The surface this binder covered was a mostly helical patch near the N-terminus of RuvB, the Holliday junction ATP-dependent DNA helicase. It combined small nonpolar side chains, a few charged ones and backbone groups available for hydrogen bonding. We never made or assayed any of these binders, so every structure and every effect on binding is a prediction.

The target sequence was: MEQIDALGLDELDRAFLRTLVNVYDGGPAGIEAIAATLGEERDTLEDVVEPYLLQIGFVRRTKRGREVTKQACEHLGLKYPKKMDPALREHKSDAEQPELFEQDNQ

The starting design, a helical minibinder of 87 residues, was: SAYNRRVVEALIKKMKEIEKAEKKIKDKKVKKEYKKARKEFKKEMREYVLLLISGEDTEEAKKRLQKVGRKINKLARKAKRLEKEAQ

Backbone model:
Amino acid sequence: MEQIDALGLDELDRAFLRTLVNVYDGGPAGIEAIAATLGEERDTLEDVVEPYLLQIGFVRRTKRGREVTKQACEHLGLKYPKKMDPALREHKSDAEQPELFEQDNQ
Amino acid sequence: SAYNRRVVEALIKKMKEIEKAEKKIKDKKVKKEYKKARKEFKKEMREYVLLLISGEDTEEAKKRLQKVGRKINKLARKAKRLEKEAQ
């Protein structure tokens, strides 16, 4: 039942990556936030899921948390978020985040 | 993506509120029923989130999650009423 892909990723590995892409717009996201999103233990993600994803270059750690890479998005058939583009990322501001005060959620 | 983040953050907050409220329930029978509903909520939340992050249709999972949420709210009101009567 559980599908393991050509790189050995199972459903939880792929859910980790999709969370970064589709909830956190590629990141950065803290490990606690990802764990809470998926209903998983932090230790499971840090000890079981994340080491391989770091090794194969699908996830990277930054000062602000975990980010997905272009290779991971390509593997999953996901669009790499524009804010993660290296050419634009060096000077990317947080101006795109005022959506946290969206009209109907308050 | 901003929509997904707002939804996920709201669900995480609700789950924390449910867990906190469970610890305050004194009536053994209501606490047991509440714990069962909390486990069901966590299961339905996980299923909903997995569909959400995959871009799939969430309507049925959302309805199931909302139904469990209503059950939890009803049990919380019952617990508060019983504890007030016991004072």

From the binder's first helix, N4 hydrogen-bonded to the backbone of target N22, R5 lay against target V23 and Y24, V8 against V23 and T37, and I12 against A36. From its second helix, R46 bonded to the backbone of target G39 and V49 rested on T37. Binder I53 sat against target A15 and R18, with its backbone bonded to N22. Each variant was built from the best design so far, the parent, and compared with it.

We began in the first helix with N4->H, which ranked worse than the parent. The asparagine had made a hydrogen bond to the backbone of target N22, and a histidine ring may have been unable to offer a donor at the same distance and angle. The variant could not be placed on the target with confidence, so that remained an inference.

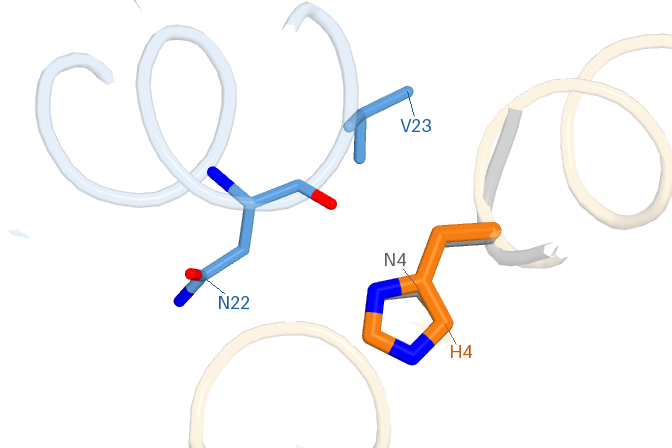
N4->H laid onto the parent's pose near target N22 and V23, with the old side chain in gray, the new one in orange and target residues in blue. Dashes in these pictures mark polar contacts in a single prediction; only those that persist from model to model count as bonds in the text.

I53->V, in the second helix, was a poorer predicted binder. Valine keeps isoleucine's branched shape but is one carbon shorter, so it may have reached less well toward target A15 and R18. No reliable pose emerged to show this.

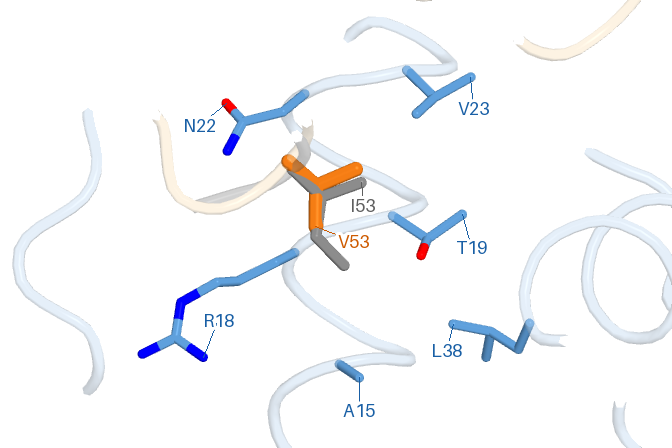
I53->V with target A15, R18, T19, N22, V23 and L38.

At the same position, I53->A was predicted to impair binding severely. Alanine removes most of the nonpolar bulk that had lain against target A15 and R18, and the binder's placement was again uncertain. In this parent, the more the side chain was trimmed, the greater the cost.

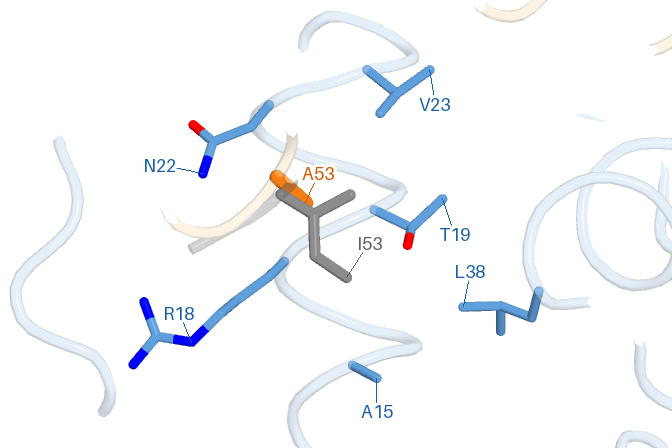
I53->A among target A15, R18, T19, N22, V23 and L38.

Back in the first helix, V8->L scored far below the parent. Valine had fitted against target V23 and T37. Leucine is also hydrophobic, but it is longer and branches farther from the backbone, and it gave no dependable pose. Size and shape probably mattered here as well as hydrophobicity.

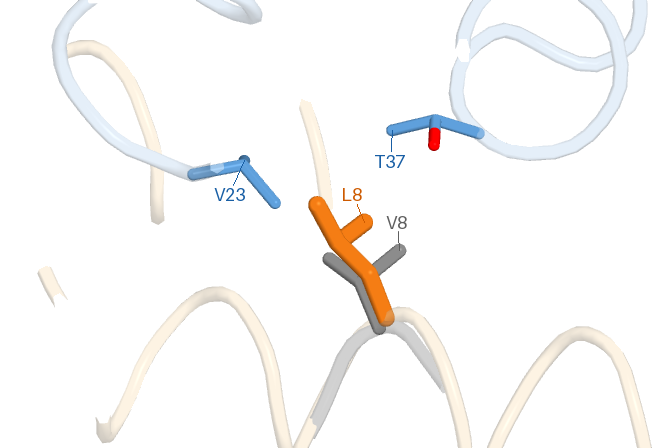
V8->L laid onto the parent's pose beside target V23 and T37.

The pair K42->H + M45->R was predicted to strengthen binding. Both positions lie in the second helix, where the lysine had only grazed target G39 and the methionine had only grazed A36. Now H42 rested against G39, and R45 hydrogen-bonded to the backbone of A36 and T37. Binder N4 also gained contact with target V23.

The chemistry was plausible: glycine leaves room for a ring to approach, and arginine can donate hydrogen bonds to backbone carbonyls, which methionine cannot. Neither substitution was tried alone, so the credit belonged to the pair. This variant became the parent.

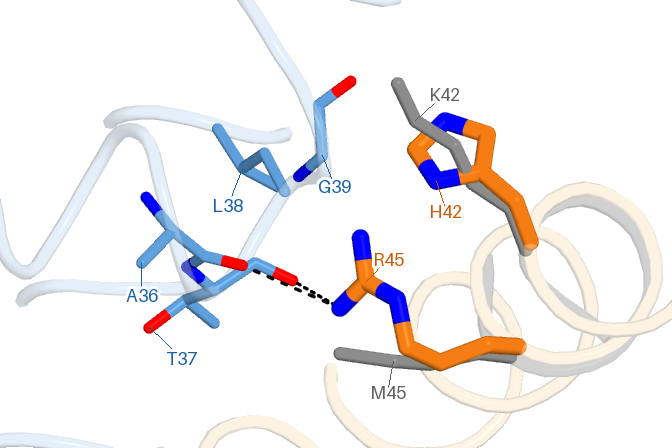
K42->H + M45->R with target A36, T37, L38 and G39.

I53->R ranked far worse than this new parent and had no trustworthy pose. It put a long, positively charged side chain where isoleucine had touched target A15 and R18. Crowding, along with repulsion from the target's own arginine, was a likely explanation.

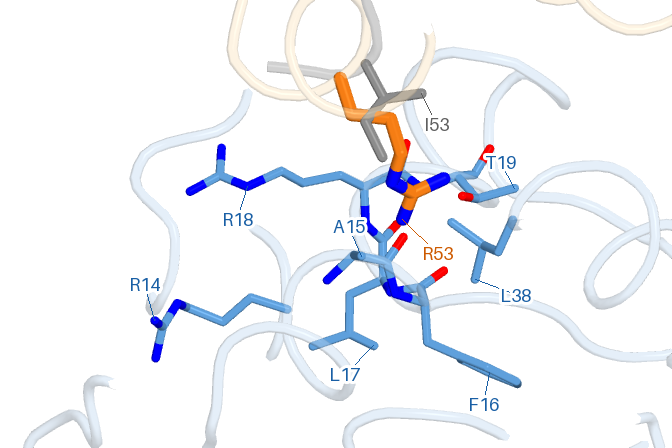
I53->R laid onto the parent's pose near target R14, A15, R18, T19 and L38.

With R46->H + I53->Y, predicted binding weakened sharply and the binder's position became uncertain. In the parent, R46 bonded to the backbone of target L38 and G39 and formed a salt bridge with E40. Histidine, shorter and mostly neutral, would struggle to do both jobs. Tyrosine, meanwhile, may have been too bulky for the spot by target A15 and R18. Either substitution could have done the damage.

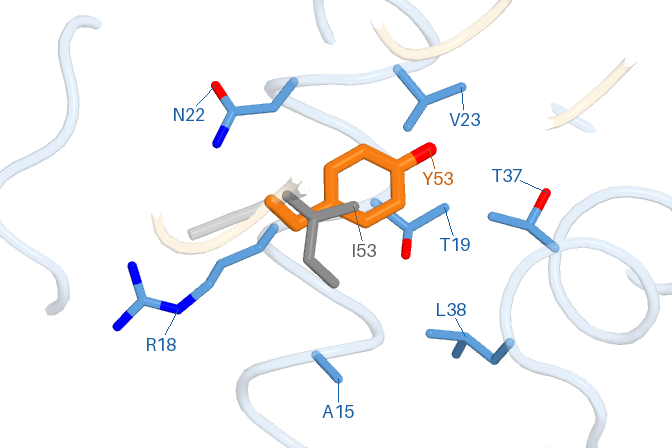
The I53->Y substitution laid onto the parent's pose near target A15, R18, T19, N22, V23, T37 and L38.

R5->V + I12->S gave a much poorer predicted binder. The long arm of R5 had lain against target V23 and Y24, and I12 had covered A36. Both replacements were smaller, and serine was polar too, so the first helix probably lost nonpolar contact in both places. With no convincing pose and no single substitutions to compare, their shares could not be separated.

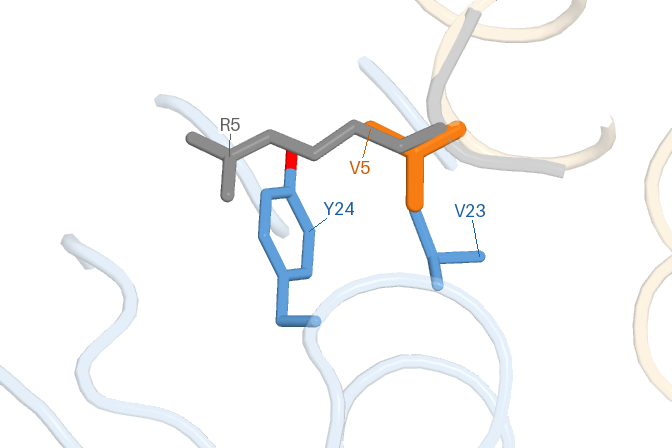
The R5->V substitution laid onto the parent's pose beside target V23 and Y24.

Next came V8->A + R46->E, which scored well below the parent, by a large margin. Alanine would fill less of the space against target V23 and T37. Glutamate would give up arginine's hydrogen bonds to the target backbone and set a negative charge near target E40, the former salt-bridge partner. Both were reasonable suspects, but the complex was too uncertain to confirm either.

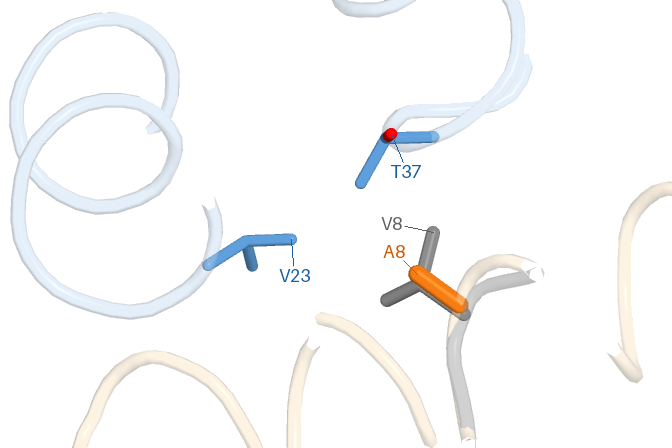
The V8->A substitution laid onto the parent's pose beside target V23 and T37.

S54->F, toward the end of the second helix, was predicted to improve binding. Serine had just brushed target R18, whereas phenylalanine spread across E11, R14, A15 and R18. The backbone of binder I53 also gained a hydrogen bond to R18.

This patch looks charged in sequence, but glutamate and arginine have hydrocarbon stems. Together with the alanine, those stems probably offered a nonpolar floor for the ring while their charged tips stayed in water. Here a single substitution accounted for the gain, and F54 joined H42 and R45 in the parent.

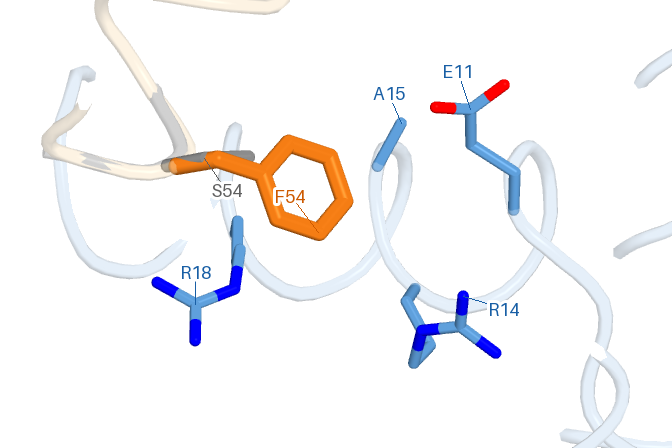
S54->F against target E11, R14, A15 and R18, with the old binder laid onto the new pose.

Y48->E + L65->Y ranked far worse. These positions faced a different part of the target, its C-terminal tail. Binder Y48, in the second helix, had lightly touched target L100, and L65, in the third, had lain against F101. The variant had no well-defined pose. Adding charge and bulk may have disturbed those contacts or the packing of the binder's own helices, but such modest contacts did not readily explain so large a loss.

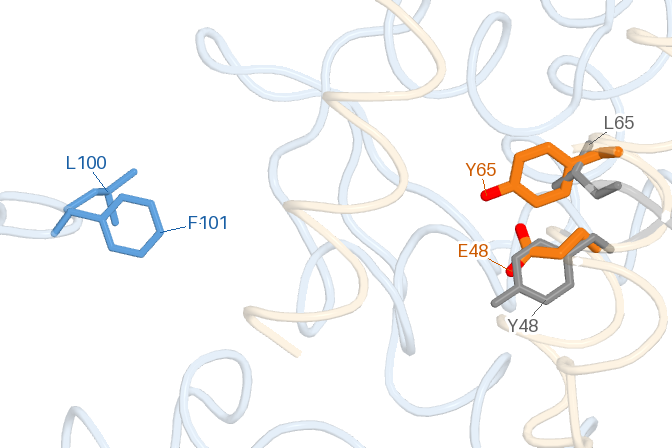
Y48->E + L65->Y with target L100 and F101.

In the third helix, L65->F + N73->Y was predicted to weaken binding. The leucine's contact with target F101 was lost, as was the asparagine's faint touch on E102. Neither new ring held a consistent contact with the target, and the binder shifted position. Extra aromatic surface apparently offered little when it found nothing to settle against.

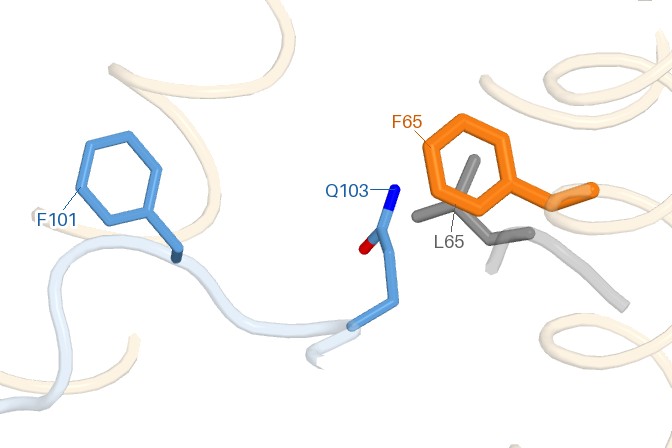
The L65->F substitution with target F101 and Q103.

F41->N, in the second helix, scored below the parent. Phenylalanine had rested against target F101, while the small, polar asparagine found no lasting partner. The binder moved, and the effects reached the main interface: R45 lost its hydrogen bond to the backbone of target T37, and the backbone of I53 lost its bond to R18. The ring may therefore have helped to hold the overall arrangement in place.

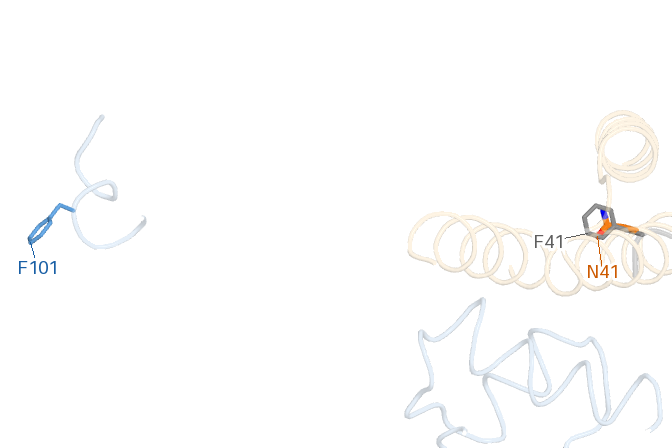
F41->N beside target F101.

I53->V + F54->N was predicted to impair binding greatly. Valine kept contact with target R18 and the backbone bond to N22, but lost the contact with A15 and the backbone bond to R18. Asparagine made a hydrogen bond to R18 in place of the ring's broad coverage of E11, R14, A15 and R18. An exposed hydrogen bond, competing with water, was probably poor compensation for that packing, although the two substitutions could not be judged separately.

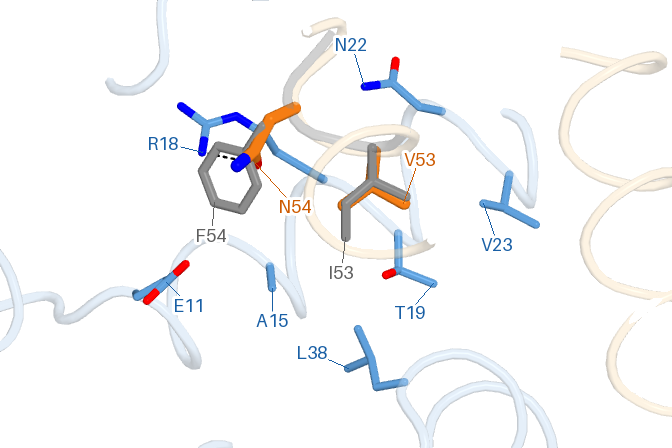
I53->V + F54->N with target E11, A15, R18, T19, N22, V23 and L38.

The combination I53->V + L65->Q was a far poorer predicted binder. It shortened the side chain by target A15 and R18 and replaced the leucine against F101 with a polar glutamine. Weaker nonpolar contact at both sites might have been responsible, but no credible pose was available to check.

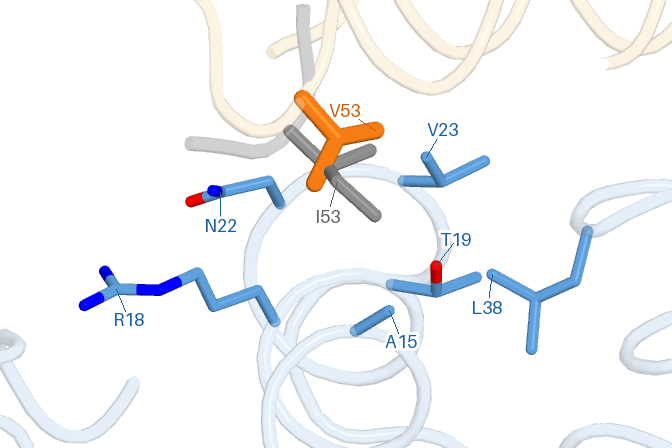
The I53->V substitution with target A15, R18, T19, N22, V23 and L38.

R5->Y + I53->V ranked better than the parent. Where arginine had touched target V23 and Y24, tyrosine lay against Y24 alone, pairing one aromatic residue with another. Valine again gave up target A15, but this time it kept its contact with R18 and its backbone bonds to both R18 and N22. Binder V49 also gained contact with target L38.

It is tempting to credit the tyrosine, since every earlier variant with V53 had ranked worse. However, neither substitution was tried alone on this parent. The shorter valine may have let the helix settle differently while F54 still covered A15. What we could say was that the effect of V53 needed to be judged in context, and both substitutions were carried forward.

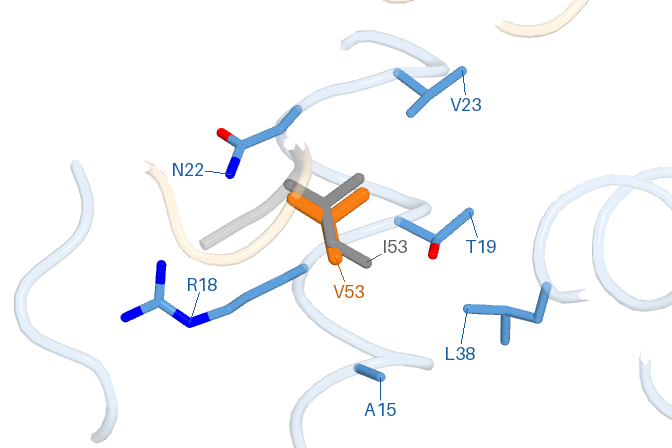
The I53->V substitution among target A15, R18, T19, N22, V23 and L38.

E56->T, in the loop after the second helix, scored far below that parent and left the binder without a secure placement. The glutamate had made no persistent contact with the target, so the contacts did not explain the result. An effect on the loop's shape or the binder's charge was possible.

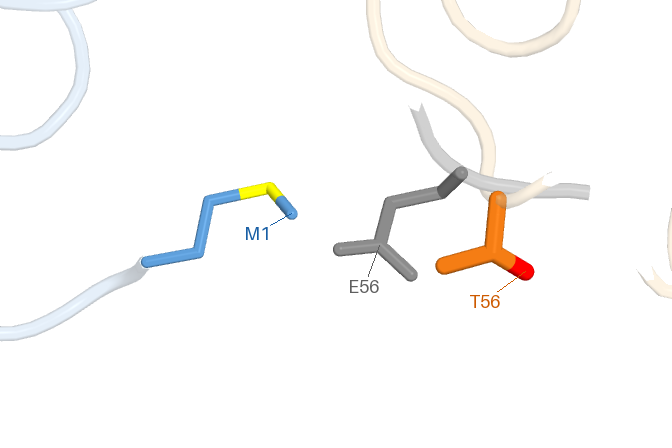
E56->T laid onto the parent's pose, with target M1.

V7->I + K80->S ranked about the same as the parent. These positions, in the first and third helices, had no regular contact with the target before or after, which was consistent with the lack of change. The parent was kept.

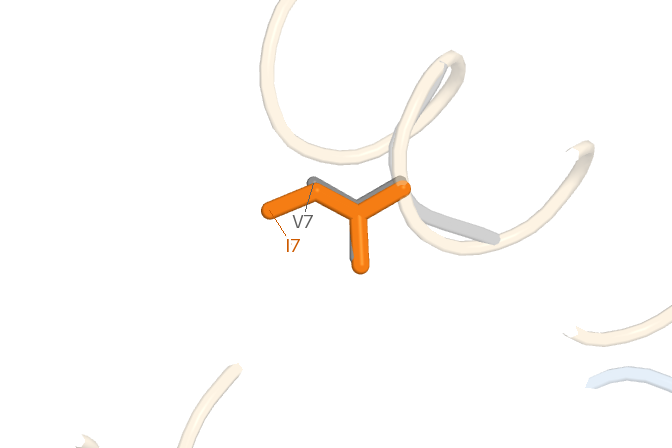
The V7->I substitution, with no target residue close enough to be drawn.

The best design overall was therefore the one carrying R5->Y + K42->H + M45->R + I53->V + S54->F. It ranked far better than the starting design, and its interface was predicted with confidence.

Its sequence was: SAYNYRVVEALIKKMKEIEKAEKKIKDKKVKKEYKKARKEFHKERREYVLLLVFGEDTEEAKKRLQKVGRKINKLARKAKRLEKEAQ

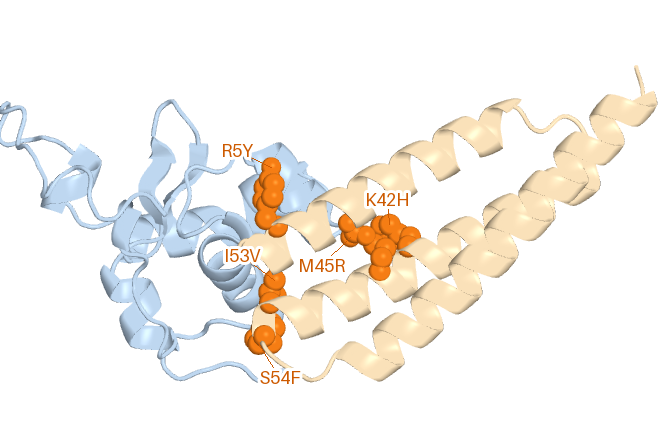
The final complex, with the target in pale blue, the binder in pale orange and the side chains that differ from the start as orange spheres.

So what did this target want from a binder? Along the first helix, the predictions favored asparagine at position 4 for the backbone of target N22, a compact valine at 8 against V23 and T37, and a nonpolar isoleucine at 12 over A36. The best design also had tyrosine at 5 against target Y24, and a backbone-to-backbone hydrogen bond from binder S1 to N22.

Along the second helix, they favored histidine at 42 over target G39, together with arginine at 45 for the backbone of A36 and T37. Arginine at 46 supplied a positive charge for target E40, and valine at 49 covered T37 and L38. Position 53 suited a branched nonpolar residue against target R18, either isoleucine or, in the company of Y5 and F54, valine. The clearest single gain was an aromatic ring at 54, lying across target E11, R14, A15 and R18.

The predictions argued against histidine at binder position 4, leucine at 8, and alanine or arginine at 53. Variants that replaced R46, made position 54 polar again or put tyrosine at 53 also fared badly, though always with a second substitution. Outside the main patch, the predictions favored leaving binder F41, E56 and L65 as they were.